Redesigning a nanobody against NusB

The nanobody covers a mostly helical surface of NusB, a transcription antitermination protein from Blochmanniella floridana, where hydrophobic side chains lie among polar ones. Both the complexes and the binding outcomes described here come from modelling, not from measurement.

Target sequence: MKSITRRFARLCALQALYAWQLSKNDYTMISNYVIKIQNIQNFNISYFLTLYIGVIHTIKELNTLMIPYLSRGLKAIDYIEYSVLLIALFELTQCCDVPYKVVINEAIELAKIFGSEKSHKFINGVLDKIITEKLYKG

Starting nanobody: EVQLQASGGGLVQAGGSLRLSCAASRSVSKILYMGWYRQAPGKQRELVASIFDNGIRYYPDSVKGRFAISRDNAENTVYLQMNSLKPEDTAVYYCNTINELVEEFWGQGTQVTVSS

Modelled complex:
């Protein structure tokens, strides 16, 4: 059940990235926190680490990709919306085995769970523009 | 036992190449992440290459196109091929791993010196 364990890994990565934004760059401590909650069976820790560490390592590139499509810049974006976009853009640019329609759907679902009432529409709009204008030109 | 053995450093002329290796001690836990970092005197440690167990690789702009990371999954060994070396690449190079228990391990480092 790869899709189920990957969905949960995305959820955990969102929580970890949110916590990372609130602390000084100690991602190892936050990973240890996630170990405490991984008593849950079927946790895909490999995919979790890929998303969490991968986003942190590429965050400058991901910001460069998204900033032109944020009308009020990074300062105005909600931390949950930002974290959802970071995960989605990382998957779109680095996880070639994940179809872009799956990436969009999973981002929308995370936004529905953790974001505000309008977050999923905002996420969908930003991702759609980036995909059509920056990632797929052909 | 928890330490990684990094080797392959040395003195090389600018434009030359070196290949670093880092072997993890045998572990019952699967290695999910392996990375190479460097630290020059008076500077903070910086990531120069990383590889995940799914094959995703990352390089910062300062080394992209010149450095290549690879791993031998059978031996839990990671390699860093460094080409077109510059004096700015002079540093102690450290390897790092994270296993499926999220235990982090560091090697003692190997000196790389690039002369002009």
């Amino acid at each position: 059940m790869k899709s189920i364990t990957r969905r949960f890994a995305r959820l955990c990565a969102l929580q970890a990235l949110y916590a990372w934004q609130l602390s000084k760059n100690d991602y190892t401590m936050i990973s240890n926190y996630v170990i405490k909650i991984q008593n849950i069976q079927n946790f895909n820790i490999s995919y979790f680490l890929t998303l969490y560490i991968g986003v942190i390592h590429t965050i400058k590139e991901l910001n460069t990709l998204m900033i032109p499509y944020l009308s009020r810049g990074l300062k105005a974006i909600d931390y949950i919306e930002y974290s959802v976009l970071l995960i989605a853009l990382f998957e779109l640019t680095q996880c070639c085995d994940v179809p872009y329609k799956v990436v969009i759907n999973e981002a929308i679902e995370l936004a529905k769970i953790f974001g505000s009432e309008k977050s999923h529409k905002f996420i969908n709009g930003v991702l759609d523009k980036i995909i059509t204008e920056k990632l797929y030109k052909g | 036992e928890v330490q990684l053995q990094a080797s392959g450093g040395g003195l090389v002329q600018a434009g030359g190449s070196l290949r670093l290796s880092c072997a993890a001690s045998r572990s019952v836990s699967k290695i999910l992440y392996m990375g190479w970092y460097r630290q020059a005197p008076g500077k903070q440690r910086e990531l120069v290459a990383s590889i995940f167990d799914n094959g995703i690789r990352y390089y910062p702009d300062s080394v992209k196109g010149r450095f290549a990371i690879s791993r031998d999954n059978a031996e839990n060994t990671v390699y860093l091929q460094m080409n077109s070396l510059k004096p700015e690449d002079t540093a102690v190079y450290y390897c790092n791993t994270i296993n499926e228990l999220v235990e982090e391990f560091w090697g003692q480092g190997t000196q790389v010196t690039v002369s002009s």

Each design is made from, and compared with, the best one so far, called the parent. Positions run sequentially along each chain and follow no antibody numbering scheme. NusB residues are marked "target"; all others are the binder's.

1. With Y to R at position 58, N to L at position 99 and V to I at position 102, predicted affinity is much lower. In the parent, Y58 in CDR2 rests on target T58 and E61, while in CDR3 N99 grazes target L49 and V102 meets target I35. The design has no reliable pose, so no single edit can be blamed.

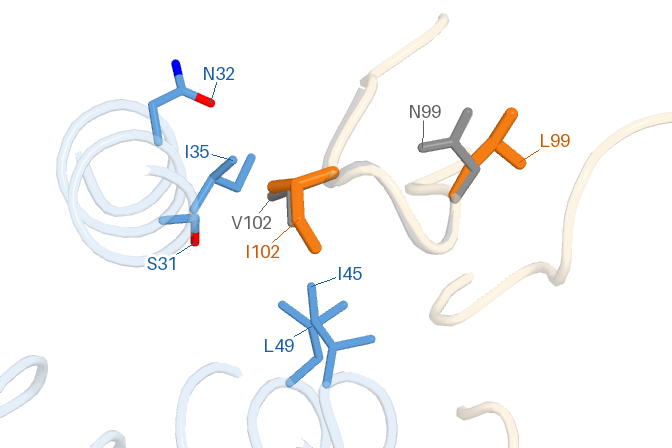
V to I at 102 and N to L at 99, overlaid on the parent's pose near target I35 and L49, with old side chains gray, new ones orange and target residues blue. These views use one predicted model apiece and draw its polar contacts as dashes; the description keeps to bonds found in a majority of the models.

2. F to Y at position 52 is predicted to bind worse. This CDR2 phenylalanine lies against target T50 and I53, and the tyrosine version cannot be placed with confidence. The only addition is a hydroxyl, which suggests a snug site with little room for a polar tip.

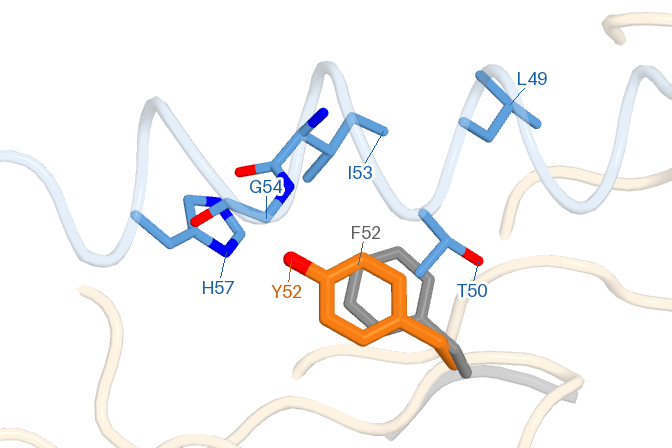
F to Y at 52, overlaid on the parent's pose beside target T50 and I53.

3. I to G at position 56, in CDR2, is predicted to be tolerated, without a gain, so the parent stays. The isoleucine contacts target C95, whereas the glycine only brushes target T28 in a different pose. The C95 contact appears dispensable, though the changed pose blurs the comparison.

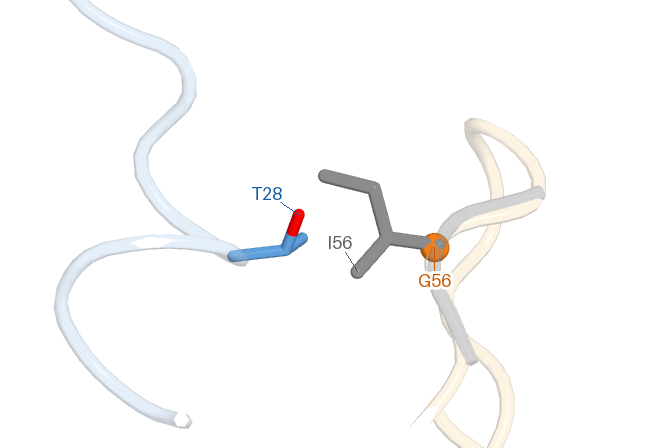
I to G at 56 near target T28, with the parent overlaid on the new pose.

4. Combining Y to P at position 58 with I to A at position 98 underperforms in silico, and no dependable pose emerges. Proline removes the aromatic ring from target T58 and E61 and restricts the backbone. Alanine shortens a CDR3 side chain that lightly touches target Y27, L49 and I53. Either could be responsible.

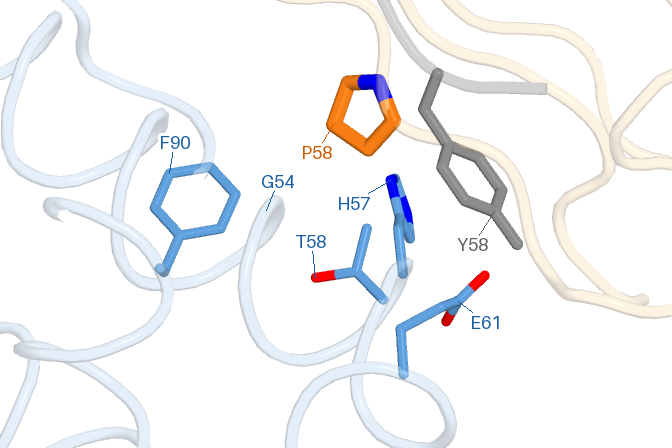
Y to P at 58, with target H57, T58 and E61.

5. After Y to L at position 58, the modelled interface improves, and this design becomes the parent. Where tyrosine lies on target T58 and E61, leucine settles against target G54, H57, T58 and F90. A compact hydrophobic side chain probably fits better over the small glycine and beside the phenylalanine ring. The pose shifts too: L47 gains target Y27 and I98 gains target L49, while Y33 leaves target H57, I56 leaves target C95 and E104 loses its hydrogen bond to target T28.

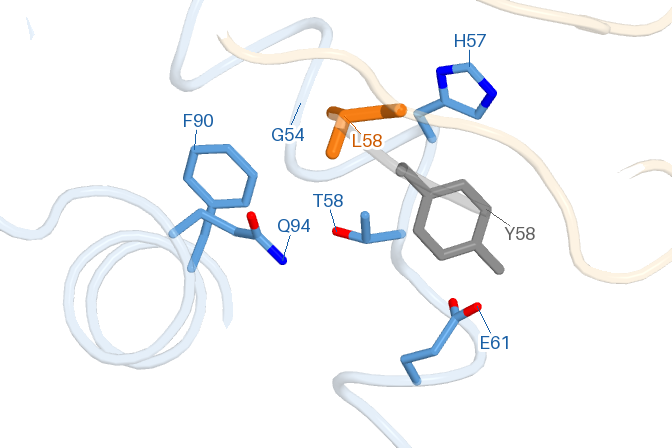
Y to L at 58, among target G54, H57, T58 and F90.

6. Y to V at position 33 together with L to Y at position 101 is predicted to be advantageous, and both are carried forward. In CDR1, the valine only skims target I53, which Y33 packed against, and target H57. In CDR3, Y101 has no stable contact where leucine grazed target Q38. The benefit may instead come from another shift in pose, which lets framework Y37 hydrogen-bond to target H57, L58 reach target Q94 and I98 reach target Y27. In exchange, L47 leaves target Y27, L58 leaves target H57, and a salt bridge from K64 to target E61 breaks.

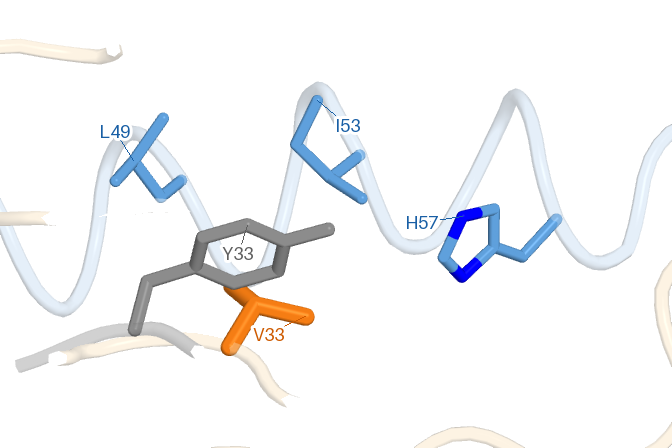
Y to V at 33, beside target I53 and H57.

7. The design with V to T at position 28 and N to D at position 99 outperforms the parent in silico and replaces it. Position 28, in CDR1, has no lasting target contact with either residue, and position 99 just grazes target L49 as before. The contacts do not explain the gain.

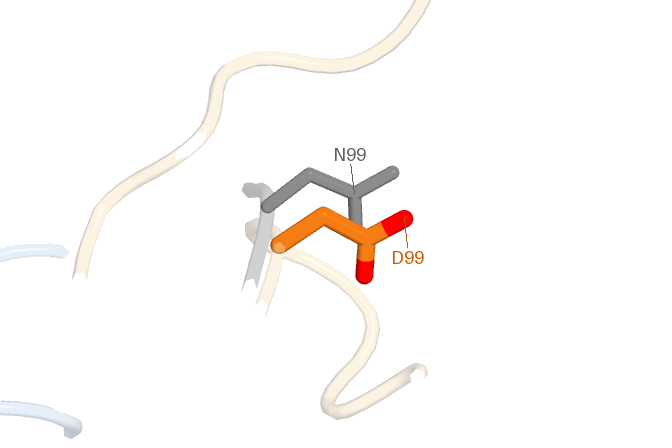
N to D at 99, with no target residue near enough to be drawn.

8. I to Q at position 98 is predicted to be highly damaging. The isoleucine now sits against target Y27 and I53, and with glutamine there is no trustworthy pose. An amide is probably a poor partner for this hydrophobic pair, since burying it costs hydrogen bonds to water.

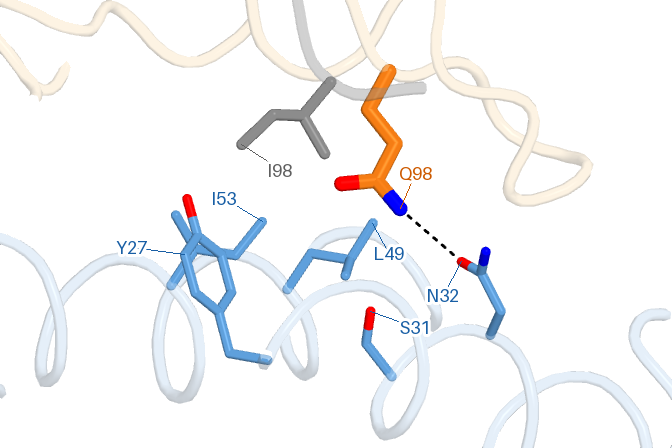
I to Q at 98, near target Y27, L49 and I53.

9. With L to T at position 58 and V to L at position 102, the modelled interface deteriorates sharply, leaving the pose uncertain. Threonine offers less hydrophobic surface to target G54, T58, F90 and Q94, while leucine may crowd the spot where V102 meets target Y27 and V34. The two effects cannot be separated.

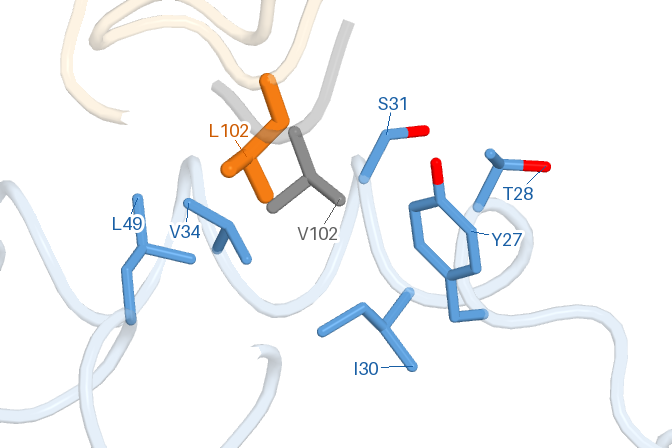
V to L at 102, overlaid on the parent's pose near target Y27 and V34.

10. Pairing F to Y at position 52 with D to L at position 99 gives much lower predicted affinity and no reliable pose. F52 covers target T50, I53 and G54, whereas D99 hardly reaches target L49. Tyrosine was already unfavorable alone in design 2, although the leucine may add to the loss.

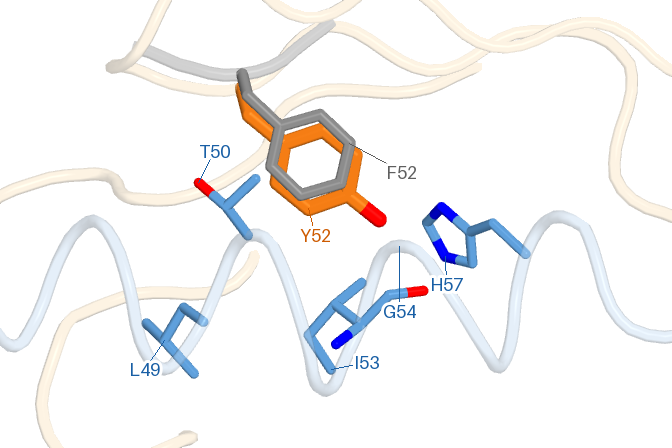
F to Y at 52, overlaid on the parent's pose by target T50, I53 and G54.

11. I to F at position 98 plus Y to W at position 101 is predicted to bind far worse. Yet F98 keeps target Y27 and I53, and W101 adds target I35 to the target Q38 contact that Y101 makes in this parent. The larger rings may fit awkwardly, but the contacts alone do not account for the loss. Touching more of the target does not guarantee a better design.

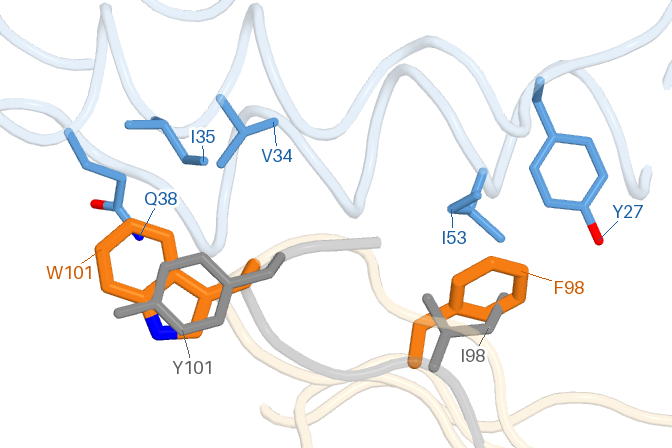
I to F at 98 and Y to W at 101, with target Y27, I35, Q38 and I53.

12. The design with F to L at position 52 and L to Y at position 58 underperforms by a wide margin in silico and cannot be confidently placed. It takes the flat ring off target T50, I53 and G54, and returns a bulky one to the leucine site by target F90. The second edit reverses the gain of design 5, so the cost of the first is unclear.

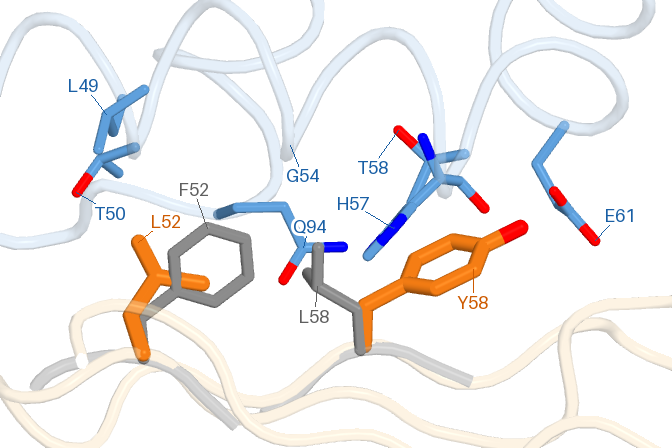
F to L at 52 and L to Y at 58, overlaid on the parent's pose along target T50, G54 and T58.

13. Three edits, L to V at position 32, I to L at position 98 and E to D at position 100, leave predicted affinity about unchanged, and the parent is kept. In CDR1, V32 holds target L49 but loses target I45, while L98 holds target I53 but loses target Y27. In CDR3, D100 retains the backbone hydrogen bond to target Q38 and picks up target I45, perhaps offsetting those losses.

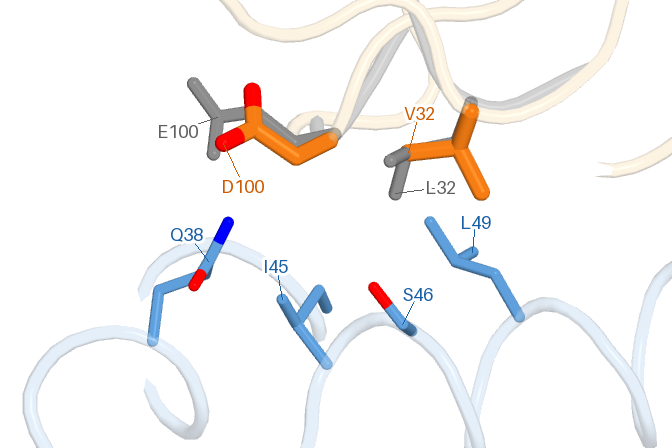
L to V at 32 and E to D at 100, near target Q38, I45 and L49.

14. M to S at position 34, in CDR1, is predicted to be very damaging. Neither residue makes steady contact with the target, but E104 loses a hydrogen bond to target Y27 and V33 gains target L49. This position usually points into a nanobody's core, so shrinking it may alter how the loops are supported.

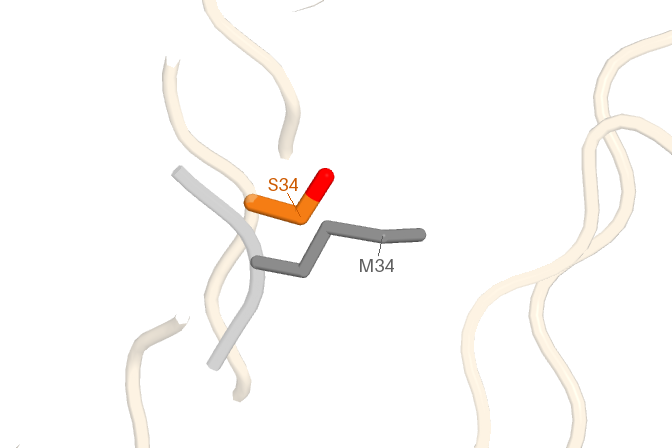
M to S at 34, with no target residue close enough to appear.

15. With L to Y at position 32, M to S at position 34 and I to M at position 98, predicted affinity is higher, and all three pass into the new parent. Y32 spans target I45, S46 and L49, adding S46 to the leucine's contacts. Flexible, nonpolar M98 keeps target Y27 and I53, and E104 now also packs against target Y27. S34 still has no steady target contact. Since it was harmful alone, its effect seems to depend on, or be outweighed by, the other two edits.

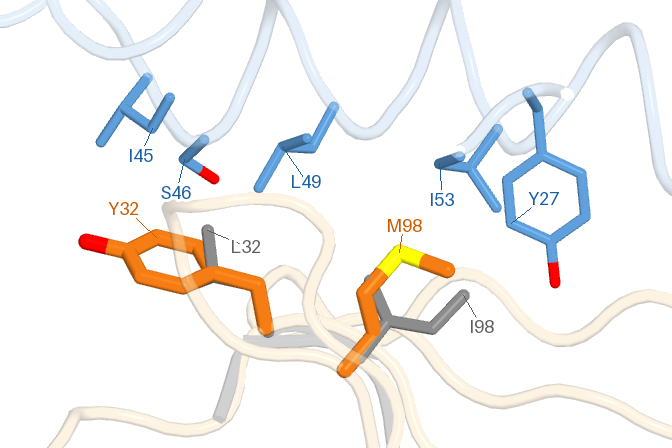
L to Y at 32 and I to M at 98, with target Y27, I45, S46, L49 and I53.

16. V to A at position 33 with E to D at position 100 makes the modelled interface deteriorate severely. Alanine gives up the valine's contact with target I53, and aspartate loses both the packing and the backbone hydrogen bond to target Q38. M98 also leaves target Y27, and Y101 leaves target I35 and Q38. New contacts from V102 to target L49 and E104 to target T28 do not compensate. D100 was tolerated in design 13, so the alanine or the changed context may matter more than the aspartate itself.

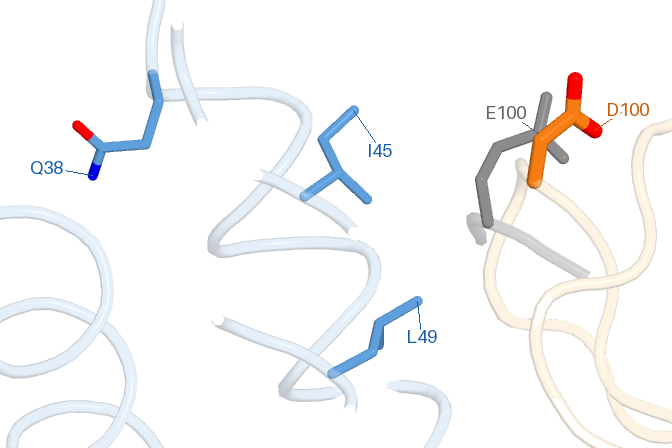
E to D at 100, near target Q38, I45 and L49.

17. F to P at position 52 is predicted to bind much worse, with no dependable pose. Proline cannot cover target T50, I53 and G54 as the aromatic ring does, and it may distort CDR2. As with the tyrosine and leucine designs, the result suggests a close match between this site and phenylalanine.

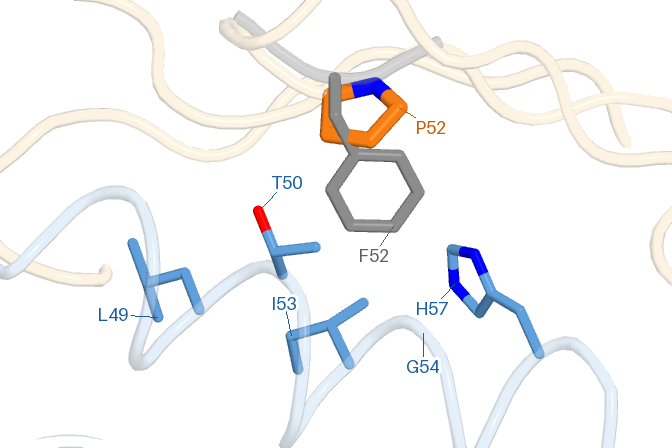
F to P at 52, overlaid on the parent's pose beside target T50, I53 and G54.

18. K to E at position 30, Y to L at position 32 and Y to L at position 101 together underperform in silico. Position 30, in CDR1, has no stable contact either way. L32 keeps target I45 and L49 but drops target S46. L101 merely brushes target S31, I35 and Q38, where tyrosine rested firmly on the latter two, and V102 loses target Y27. Reduced aromatic coverage is a plausible cause, though no edit is isolated.

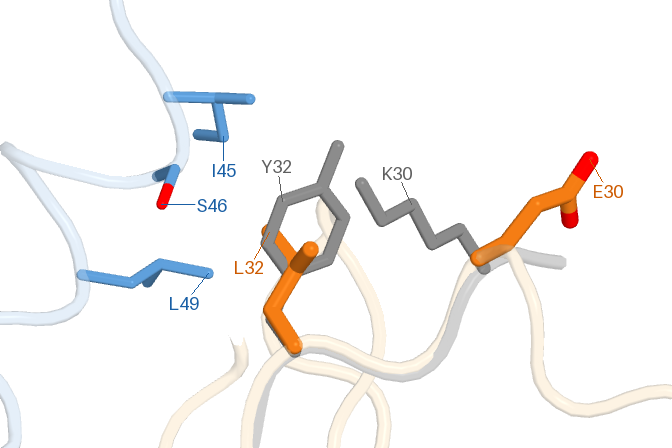
Y to L at 32 and K to E at 30, with target I45, S46 and L49.

Design 15 is the best overall, with a confidently modelled interface and far higher predicted affinity than the starting nanobody. It differs from the start in carrying T28, Y32, V33, S34, L58, M98, D99 and Y101.

Final sequence: EVQLQASGGGLVQAGGSLRLSCAASRSTSKIYVSGWYRQAPGKQRELVASIFDNGIRLYPDSVKGRFAISRDNAENTVYLQMNSLKPEDTAVYYCNTMDEYVEEFWGQGTQVTVSS

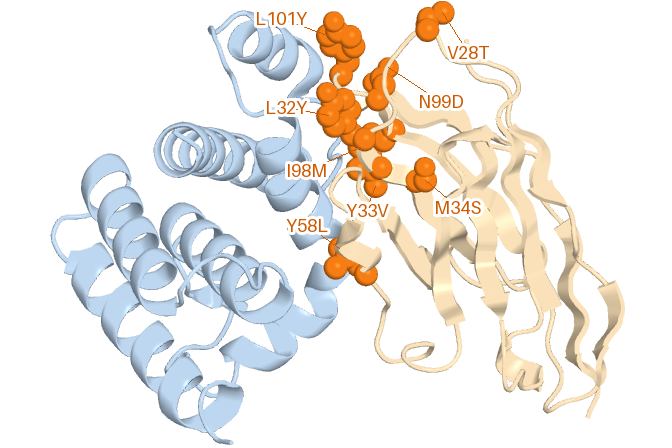
The final complex, with the target pale blue, the binder pale orange and side chains that differ from the start as orange spheres.

The predictions favor a binder that covers this surface with closely fitted nonpolar side chains. The clearest preferences are phenylalanine at 52, over target T50, I53 and G54, and leucine at 58, beside target F90 and Q94. Position 98 suits a nonaromatic hydrophobic residue such as methionine or isoleucine against target Y27 and I53. With less certainty, since they were only edited in combination, the models favor tyrosine at 32 over target I45, S46 and L49, tyrosine at 101 on target I35 and Q38, and valines at 33 and 102.

Modelled hydrogen bonds complete the interface: Y37 and S50 to target H57, D53 to target S46, N54 to target T50 and E104 to target Y27, with backbone bonds linking E100 to target Q38 and D61 to target E61, despite the like charges of that last pair. The predictions argue against replacing F52, putting glutamine at 98, restoring tyrosine at 58, enlarging 98 and 101 together, or shrinking M34 on its own.